Q: The target is the ribosome-associated translation inhibitor RaiA from a Saprospiraceae bacterium.

Its sequence is: MDIKVEKDVIEGTNYFDNYAREILQKYFLNYPFIESIKVFFRGSKHPSKKIKLQARLKGKDVFVEASGPKHDIALDLAVEKLRRQVEKYKSKRYKRAS

The starting minibinder is: GPEELAAEVRKLNREQLHRVADRVARRFRAENGLEGVDLEELSEAMTFFLFRVARGKDPAELAEIFEMPESDARELLQIAAEEARAELAQ

Structure prediction before any mutation:
């Protein structure tokens, strides 16, 4: 699984990138159909931080986004949204196999 | 030790963790004469620092991840221990 983190604006250090990679690997490594995840974050000075996740699944792209007062909160919310979408994709895949 | 601190940090809910991060940032900045460093950015860095502490990262690992001298990572860990304990005592 390939993870790419893209930022709108550089703000000092990239501590978020390392954390985002770790969390995404923790939750999504076990889904072999996930080819890649891109992480987009912006609003470095904006009071509402936004995280977008673009996951490339075999045969489908999935987009989710979330906002929060801090990037870690927004990331947690976005990850939960992606998890639900990934589980839905997995369920449809297993229905055909049974 | 590091595992004892990790366990204490894991007791913090997210709001408590953000408060601890802010106090760690303010103390480290003040104690090291870093008034030119943006406090909001440092506080956010300390939020992610505390996430790594909660996973039991040692000072050398923290220094590498955060690109700082190991002595600074050890100082931040000491401040984090004090602030986390104060937060949990409330």
């Amino acid at each position: 699984m390939d993870i790419k983190v893209e930022k709108d604006v550089i703000e000092g250090t990239n501590y978020f990138d390392n954390y985002a990679r770790e969390i995404l690997q923790k939750y999504f490594l076990n889904y072999p159909f996930i080819e890649s995840i891109k992480v987009f974050f912006r609003g470095s000075k904006h009071p509402s931080k936004k995280i977008k996740l673009q996951a490339r699944l075999k045969g489908k792209d999935v987009f989710v986004e979330a906002s929060g007062p801090k990037h870690d909160i927004a990331l947690d919310l976005a990850v939960e949204k992606l998890r639900r979408q990934v589980e839905k994709y997995k369920s449809k895949r297993y229905k055909r196999a049974s | 030790g590091p595992e004892e601190l990790a366990a204490e940090v894991r007791k913090l809910n997210r709001e408590q963790l953000h408060r601890v991060a802010d106090r760690v940032a303010r103390r480290f900045r003040a104690e090291n004469g870093l008034e030119g460093v943006d406090l909001e950015e440092l506080s956010e860095a300390m939020t992610f620092f505390l996430f790594r502490v909660a996973r039991g990262k040692d000072p050398a690992e923290l220094a590498e991840i955060f690109e700082m001298p190991e002595s600074d990572a050890r100082e931040l860990l000491q401040i984090a221990a004090e602030e986390a304990r104060a937060e949990l005592a409330q």

A: All structures and binding outcomes here are computed predictions, not laboratory measurements.

Q: Suppose someone swaps E44K/A45T into the binder. Would that be a predicted upgrade?

A: No, a downgrade, so the starting design stays. On the binder's third helix, Glu44 hydrogen-bonds to target His71, and Ala45 rests against target Tyr15. The variant has no reliable pose. Lysine cannot accept a hydrogen bond as glutamate can, and branched threonine suits helices less than alanine, so either could be responsible.

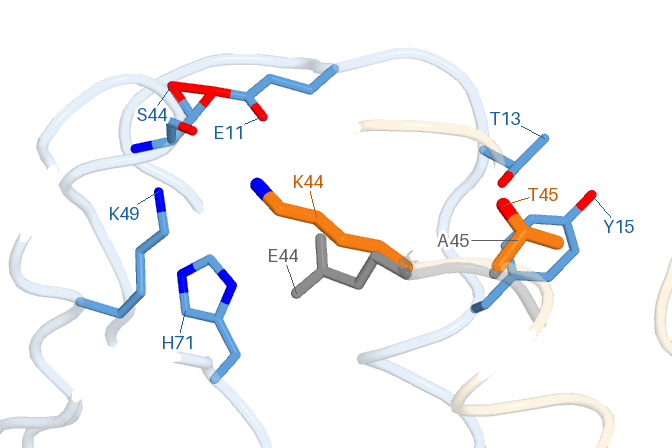
E44K/A45T is laid onto the earlier pose near target Tyr15, Lys49 and His71, with old side chains gray, new ones orange and target residues blue. Throughout, dashed lines are the polar contacts of just the one model drawn; some don't hold up in repeat predictions, and the text doesn't count them.

Q: Is the E31R/A45K variant predicted to bind more strongly?

A: Yes, much more strongly, and both mutations carry forward. Binder position 31, on the second helix, has no lasting target contact before or after. Lys45 keeps alanine's contact with target Tyr15, and its long hydrocarbon stem may cover the ring better. Binder His18 and Thr47 gain packing against target Asp72, and binder Glu44 against target Lys70, though binder Arg52 loses a hydrogen bond to target Asn18's backbone. Neither mutation can be credited alone.

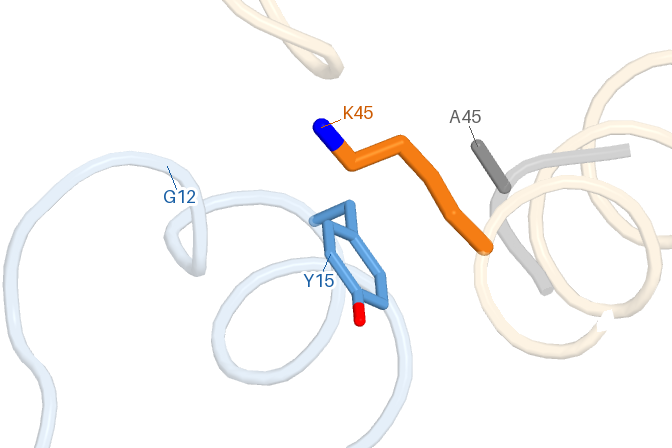
A45K is shown beside target Gly12 and Tyr15.

Q: Is R14D/E64D predicted to be better, worse or the same as the best design so far?

A: Far worse, with no dependable pose. Binder Arg14, on the second helix, forms salt bridges with target Asp72 and Asp76 and leans on target Ile73. Aspartate would face that acidic patch with a negative charge. This seems the likelier cause, since binder Glu64, on the fourth helix, only grazes target Asn14.

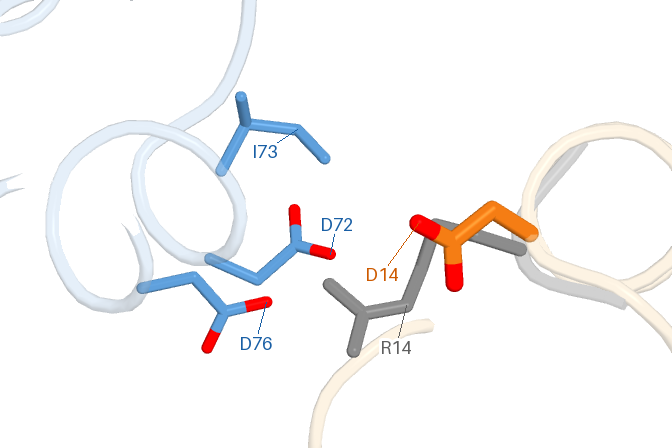
R14D is laid onto the earlier pose beside target Asp72, Ile73 and Asp76.

Q: Does F48L/E67R strengthen the binder's modelled hold?

A: No, it gets much weaker, and the pose becomes uncertain. Binder Phe48, on the third helix, nestles among target Tyr15, Phe16, Tyr19, His71 and Asp72. Leucine probably fills this largely aromatic pocket less well. However, binder Glu67, a loop residue lying against target Asn14, reverses charge at the same time.

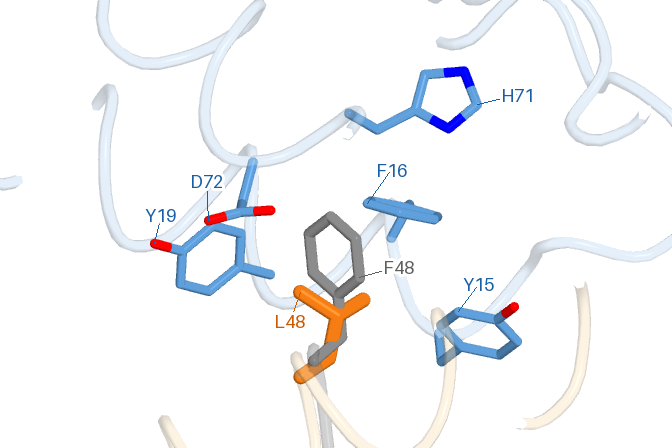
F48L is shown among target Tyr15, Phe16, Tyr19, His71 and Asp72.

Q: Would swapping in P2T/N32H be an expected upgrade?

A: Yes, an upgrade, and both join the best design so far. Binder positions 2 and 32, on the first and second helices, make no steady contact with the target in either form. The contacts do not explain this gain.

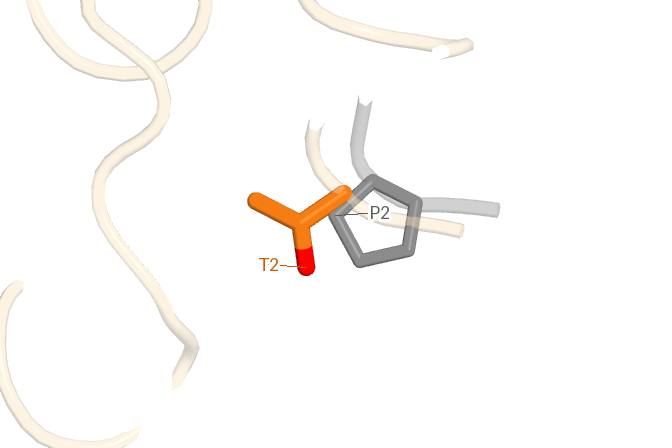
P2T is shown with no target residue close enough to draw.

Q: Is the F51L/R55M variant predicted to bind more strongly?

A: No, it appears comparable and is not kept. Both sit on the binder's third helix. Phe51 touches target Tyr19 and Asp72, while leucine reaches only Tyr19. Met55 trades arginine's salt bridge with target Glu22 for packing on Tyr19 and Glu22, and binder Lys57 takes up a bridge to Glu22. With some backbone hydrogen bonds to target Gly12 and Asn14 also lost, gains and losses may cancel.

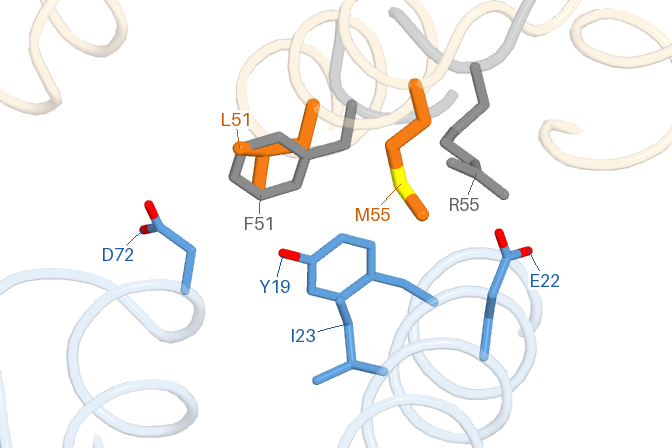
F51L/R55M is shown near target Tyr19, Glu22, Ile23 and Asp72.

Q: How does F48Y/F66M compare in the prediction: better, worse or the same?

A: Far worse. Binder Tyr48 still meets target Tyr15, Phe16 and Tyr19 but loses His71 and Asp72, and binder Glu44 loses its hydrogen bond to target His71's backbone. The pocket may have no room for the added hydroxyl. On the binder's fourth helix, Met66 keeps phenylalanine's contact with target Tyr15, though giving up that ring could also cost something.

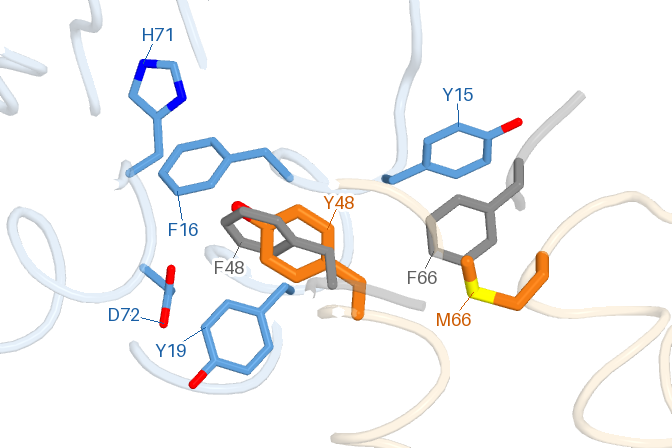
F48Y/F66M is shown with target Tyr15, Phe16, Tyr19, His71 and Asp72.

Q: Does R52F/R55M strengthen predicted binding?

A: No, it stays roughly where it was, so nothing is adopted. Binder Arg52, on the third helix, hydrogen-bonds to target Asn18 and, like binder Arg55, forms a salt bridge with target Glu22. Phe52 instead lies against target Asn18 and Tyr19, and Met55 against Tyr19 and Glu22. Binder Lys57 again pairs with Glu22, which may combine with the new packing to offset the lost bridges.

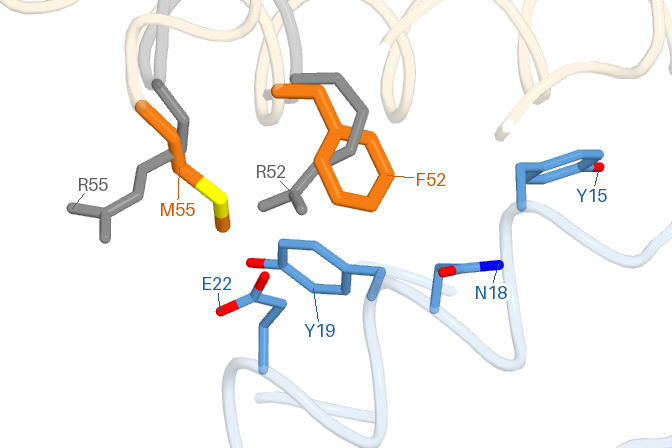
R52F/R55M is shown beside target Tyr15, Asn18, Tyr19 and Glu22.

Q: Suppose the step is R52F/E64A. Is that a predicted upgrade?

A: No, a downgrade. Binder Phe52 again exchanges arginine's polar bonds for packing on target Asn18 and Tyr19, this time with no new bridge from binder Lys57. Binder Ala64 only brushes target Asn14, as glutamate does. Contacts with target Gly12, Lys70 and Asp72 also slip away, suggesting a looser fit overall.

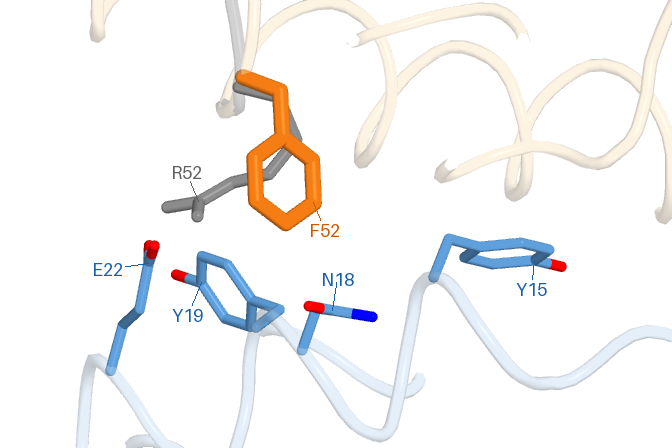
R52F is shown near target Tyr15, Asn18, Tyr19 and Glu22.

Q: Is the G1N/R52F variant expected to bind more strongly?

A: No, it appears to bind far more weakly. The binder's first residue stays clear of the target either way, yet the pose shifts. Binder Phe52 now meets target Tyr27 and Asp76, while binder Ile65 and Glu67 lose contacts with target Asn14, Asn18 and Gly12. Arginine's directional bonds may help fix the binder's position, although R52F/R55M holds its place without them.

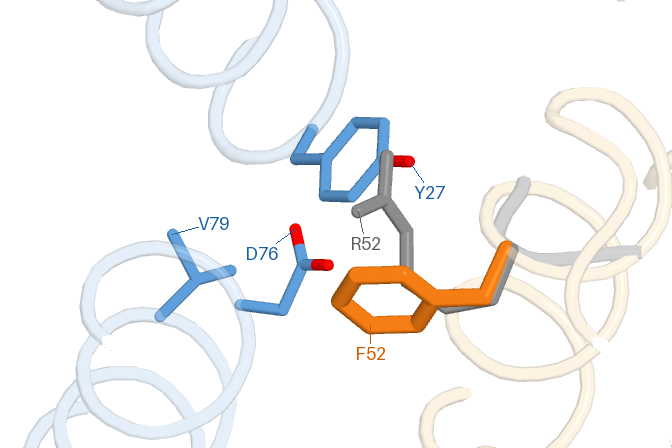
R52F is shown near target Tyr27, Asp76 and Val79, with the old binder laid onto the new pose.

Q: Is F48V/E67Y modelled as better, worse or the same as the best design so far?

A: Far worse, with no convincing pose. Valine is probably too short to span binder Phe48's pocket. Replacing binder Glu67 also puts at risk its hydrogen bond to target Gly12's backbone and its packing on target Asn14. Every Phe48 replacement so far fares badly, which suggests a close fit for phenylalanine, though each comes with a second mutation.

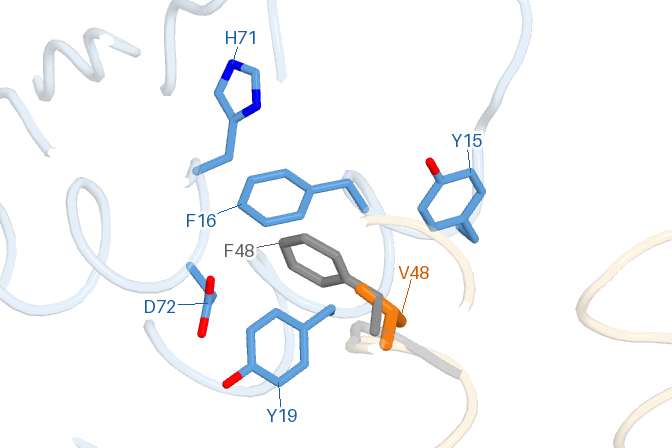
F48V is shown among target Tyr15, Phe16, Tyr19, His71 and Asp72.

Q: Does L42F/R55M tighten the predicted hold on the target?

A: No, it weakens. Binder position 42, on the third helix, makes no regular target contact as either residue. Binder Met55 gives up the salt bridge to target Glu22 and touches only target Tyr19, with no new bridge from binder Lys57. Because R55M also appears in two comparable variants, the drop may reflect that missing compensation or the bulkier Phe42 disturbing the binder's fold.

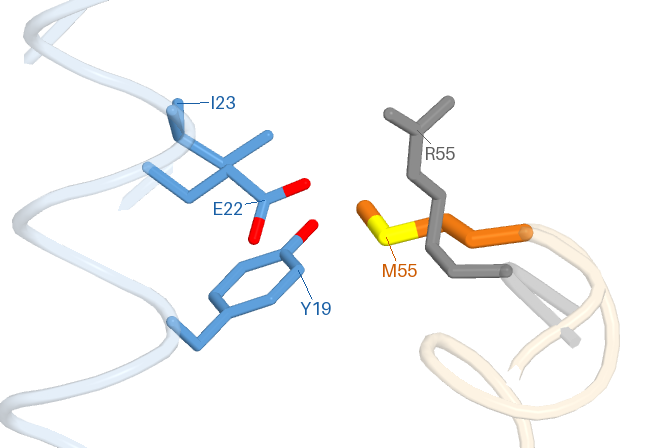
R55M is shown beside target Tyr19, Glu22 and Ile23.

Q: Would F51D/I65A be an upgrade for predicted binding?

A: No, a large downgrade, leaving no trustworthy pose. Aspartate replaces binder Phe51's ring with a negative charge beside target Tyr19 and Asp72, where repulsion is likely. Binder Ile65, on the fourth helix, packs against target Tyr15 and Asn18 and makes a backbone hydrogen bond to target Asn14. Alanine could keep that bond but would offer little packing.

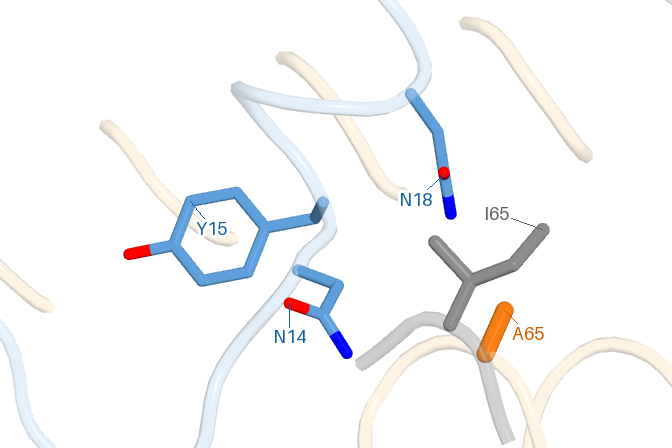
I65A is shown near target Asn14, Tyr15 and Asn18.

Q: Is the R14K/R52H variant predicted to bind more strongly?

A: No, far more weakly. Binder Lys14 keeps both salt bridges to target Asp72 and Asp76 but loses target Ile73, so charge alone may not be enough. Binder His52 hydrogen-bonds to target Tyr15's backbone and packs on target Asn18 and Tyr19, abandoning the bridge to target Glu22. Binder Lys57 pairs with Glu22 here too, so that bridge does not guarantee a rescue.

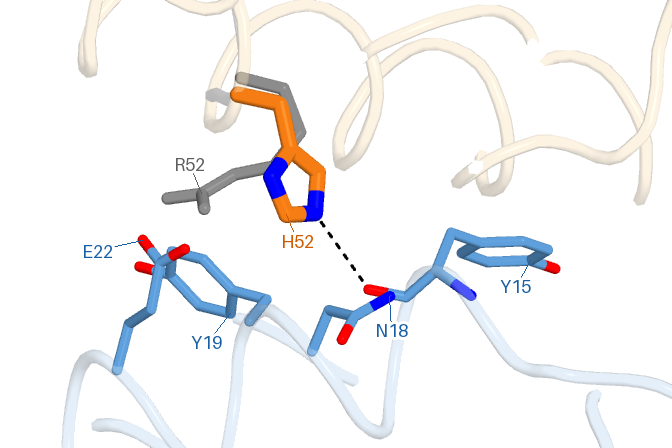
R52H is shown with target Tyr15, Asn18, Tyr19 and Glu22.

Q: Is T2P/K45A expected to be better, worse or the same?

A: Far worse. It restores two starting residues. Binder position 2 remains away from the target, and Ala45 still touches target Tyr15, but binder His18, Glu44 and Arg52 lose, respectively, packing on target Asp72, packing on target Lys70 and a hydrogen bond to target Asn18. The first two contacts arrive with E31R/A45K, which hints that Lys45 helps seat the binder, though position 2 may contribute.

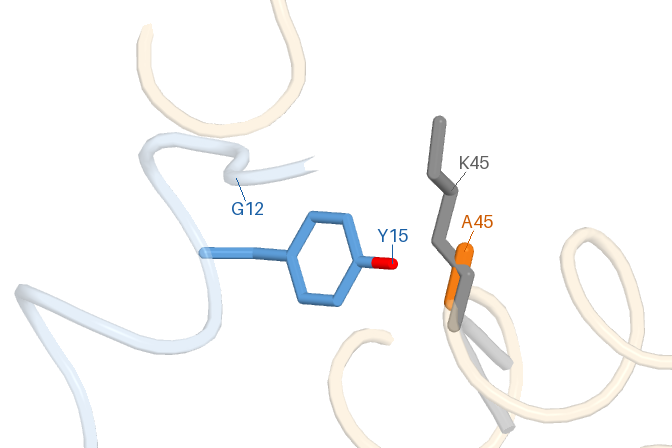
K45A is shown beside target Gly12 and Tyr15.

Q: Does F51K/R52M strengthen the computed binding?

A: No, it becomes much weaker, and no clear pose emerges. Lysine might seem suited to target Asp72, but it removes binder Phe51's ring from target Tyr19. Methionine cannot reproduce binder Arg52's polar bonds to target Asn18 and Glu22. Losing both neighbours together may be too much.

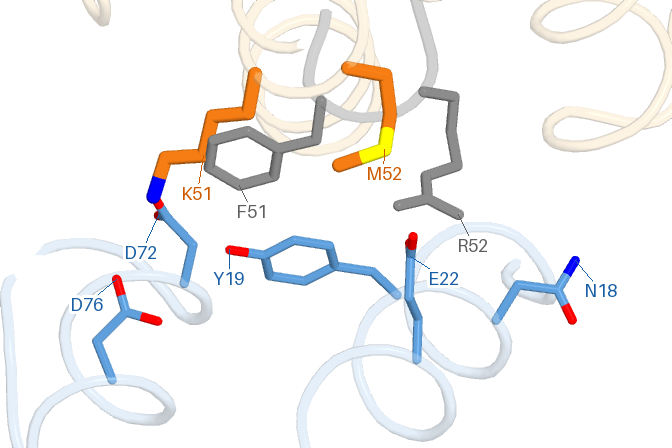
F51K/R52M is shown near target Asn18, Tyr19, Glu22, Asp72 and Asp76.

Q: Which design is best overall?

A: The one carrying P2T/E31R/N32H/A45K, which has a confidently modelled interface and is predicted to bind far better than the start.

Its sequence is: GTEELAAEVRKLNREQLHRVADRVARRFRARHGLEGVDLEELSEKMTFFLFRVARGKDPAELAEIFEMPESDARELLQIAAEEARAELAQ

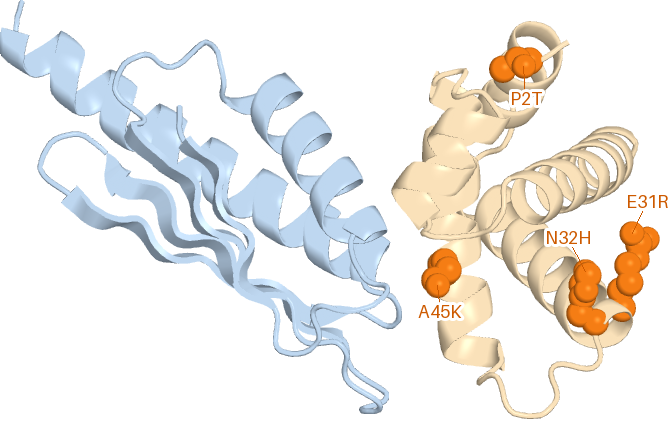
The final complex shows the target in pale blue and the binder in pale orange, with the P2T/E31R/N32H/A45K side chains as orange spheres.

Q: What does this target want from a binder?

A: Since the mutations come in pairs, preferences at single positions are inferences. The predictions favor a hydrophobic centre, with binder Phe48 among target Tyr15, Phe16 and Tyr19, and binder Lys45, Ile65 and Phe66 around Tyr15. Binder position 51 seems to need a nonpolar side chain against Tyr19, with leucine tolerated alongside R55M.

Around that centre, they favor binder Arg14 facing target Asp72 and Asp76, binder His18 and Glu44 hydrogen-bonding to target Asp72 and His71 respectively, and binder Glu67 reaching target Gly12. Binder Arg52 and Arg55 pair with target Glu22; nonpolar replacements there at best break even.

The predictions argue against replacing binder Phe48, putting a charge at position 51, placing acids opposite the target's aspartates, or assuming that lysine can stand in for Arg14.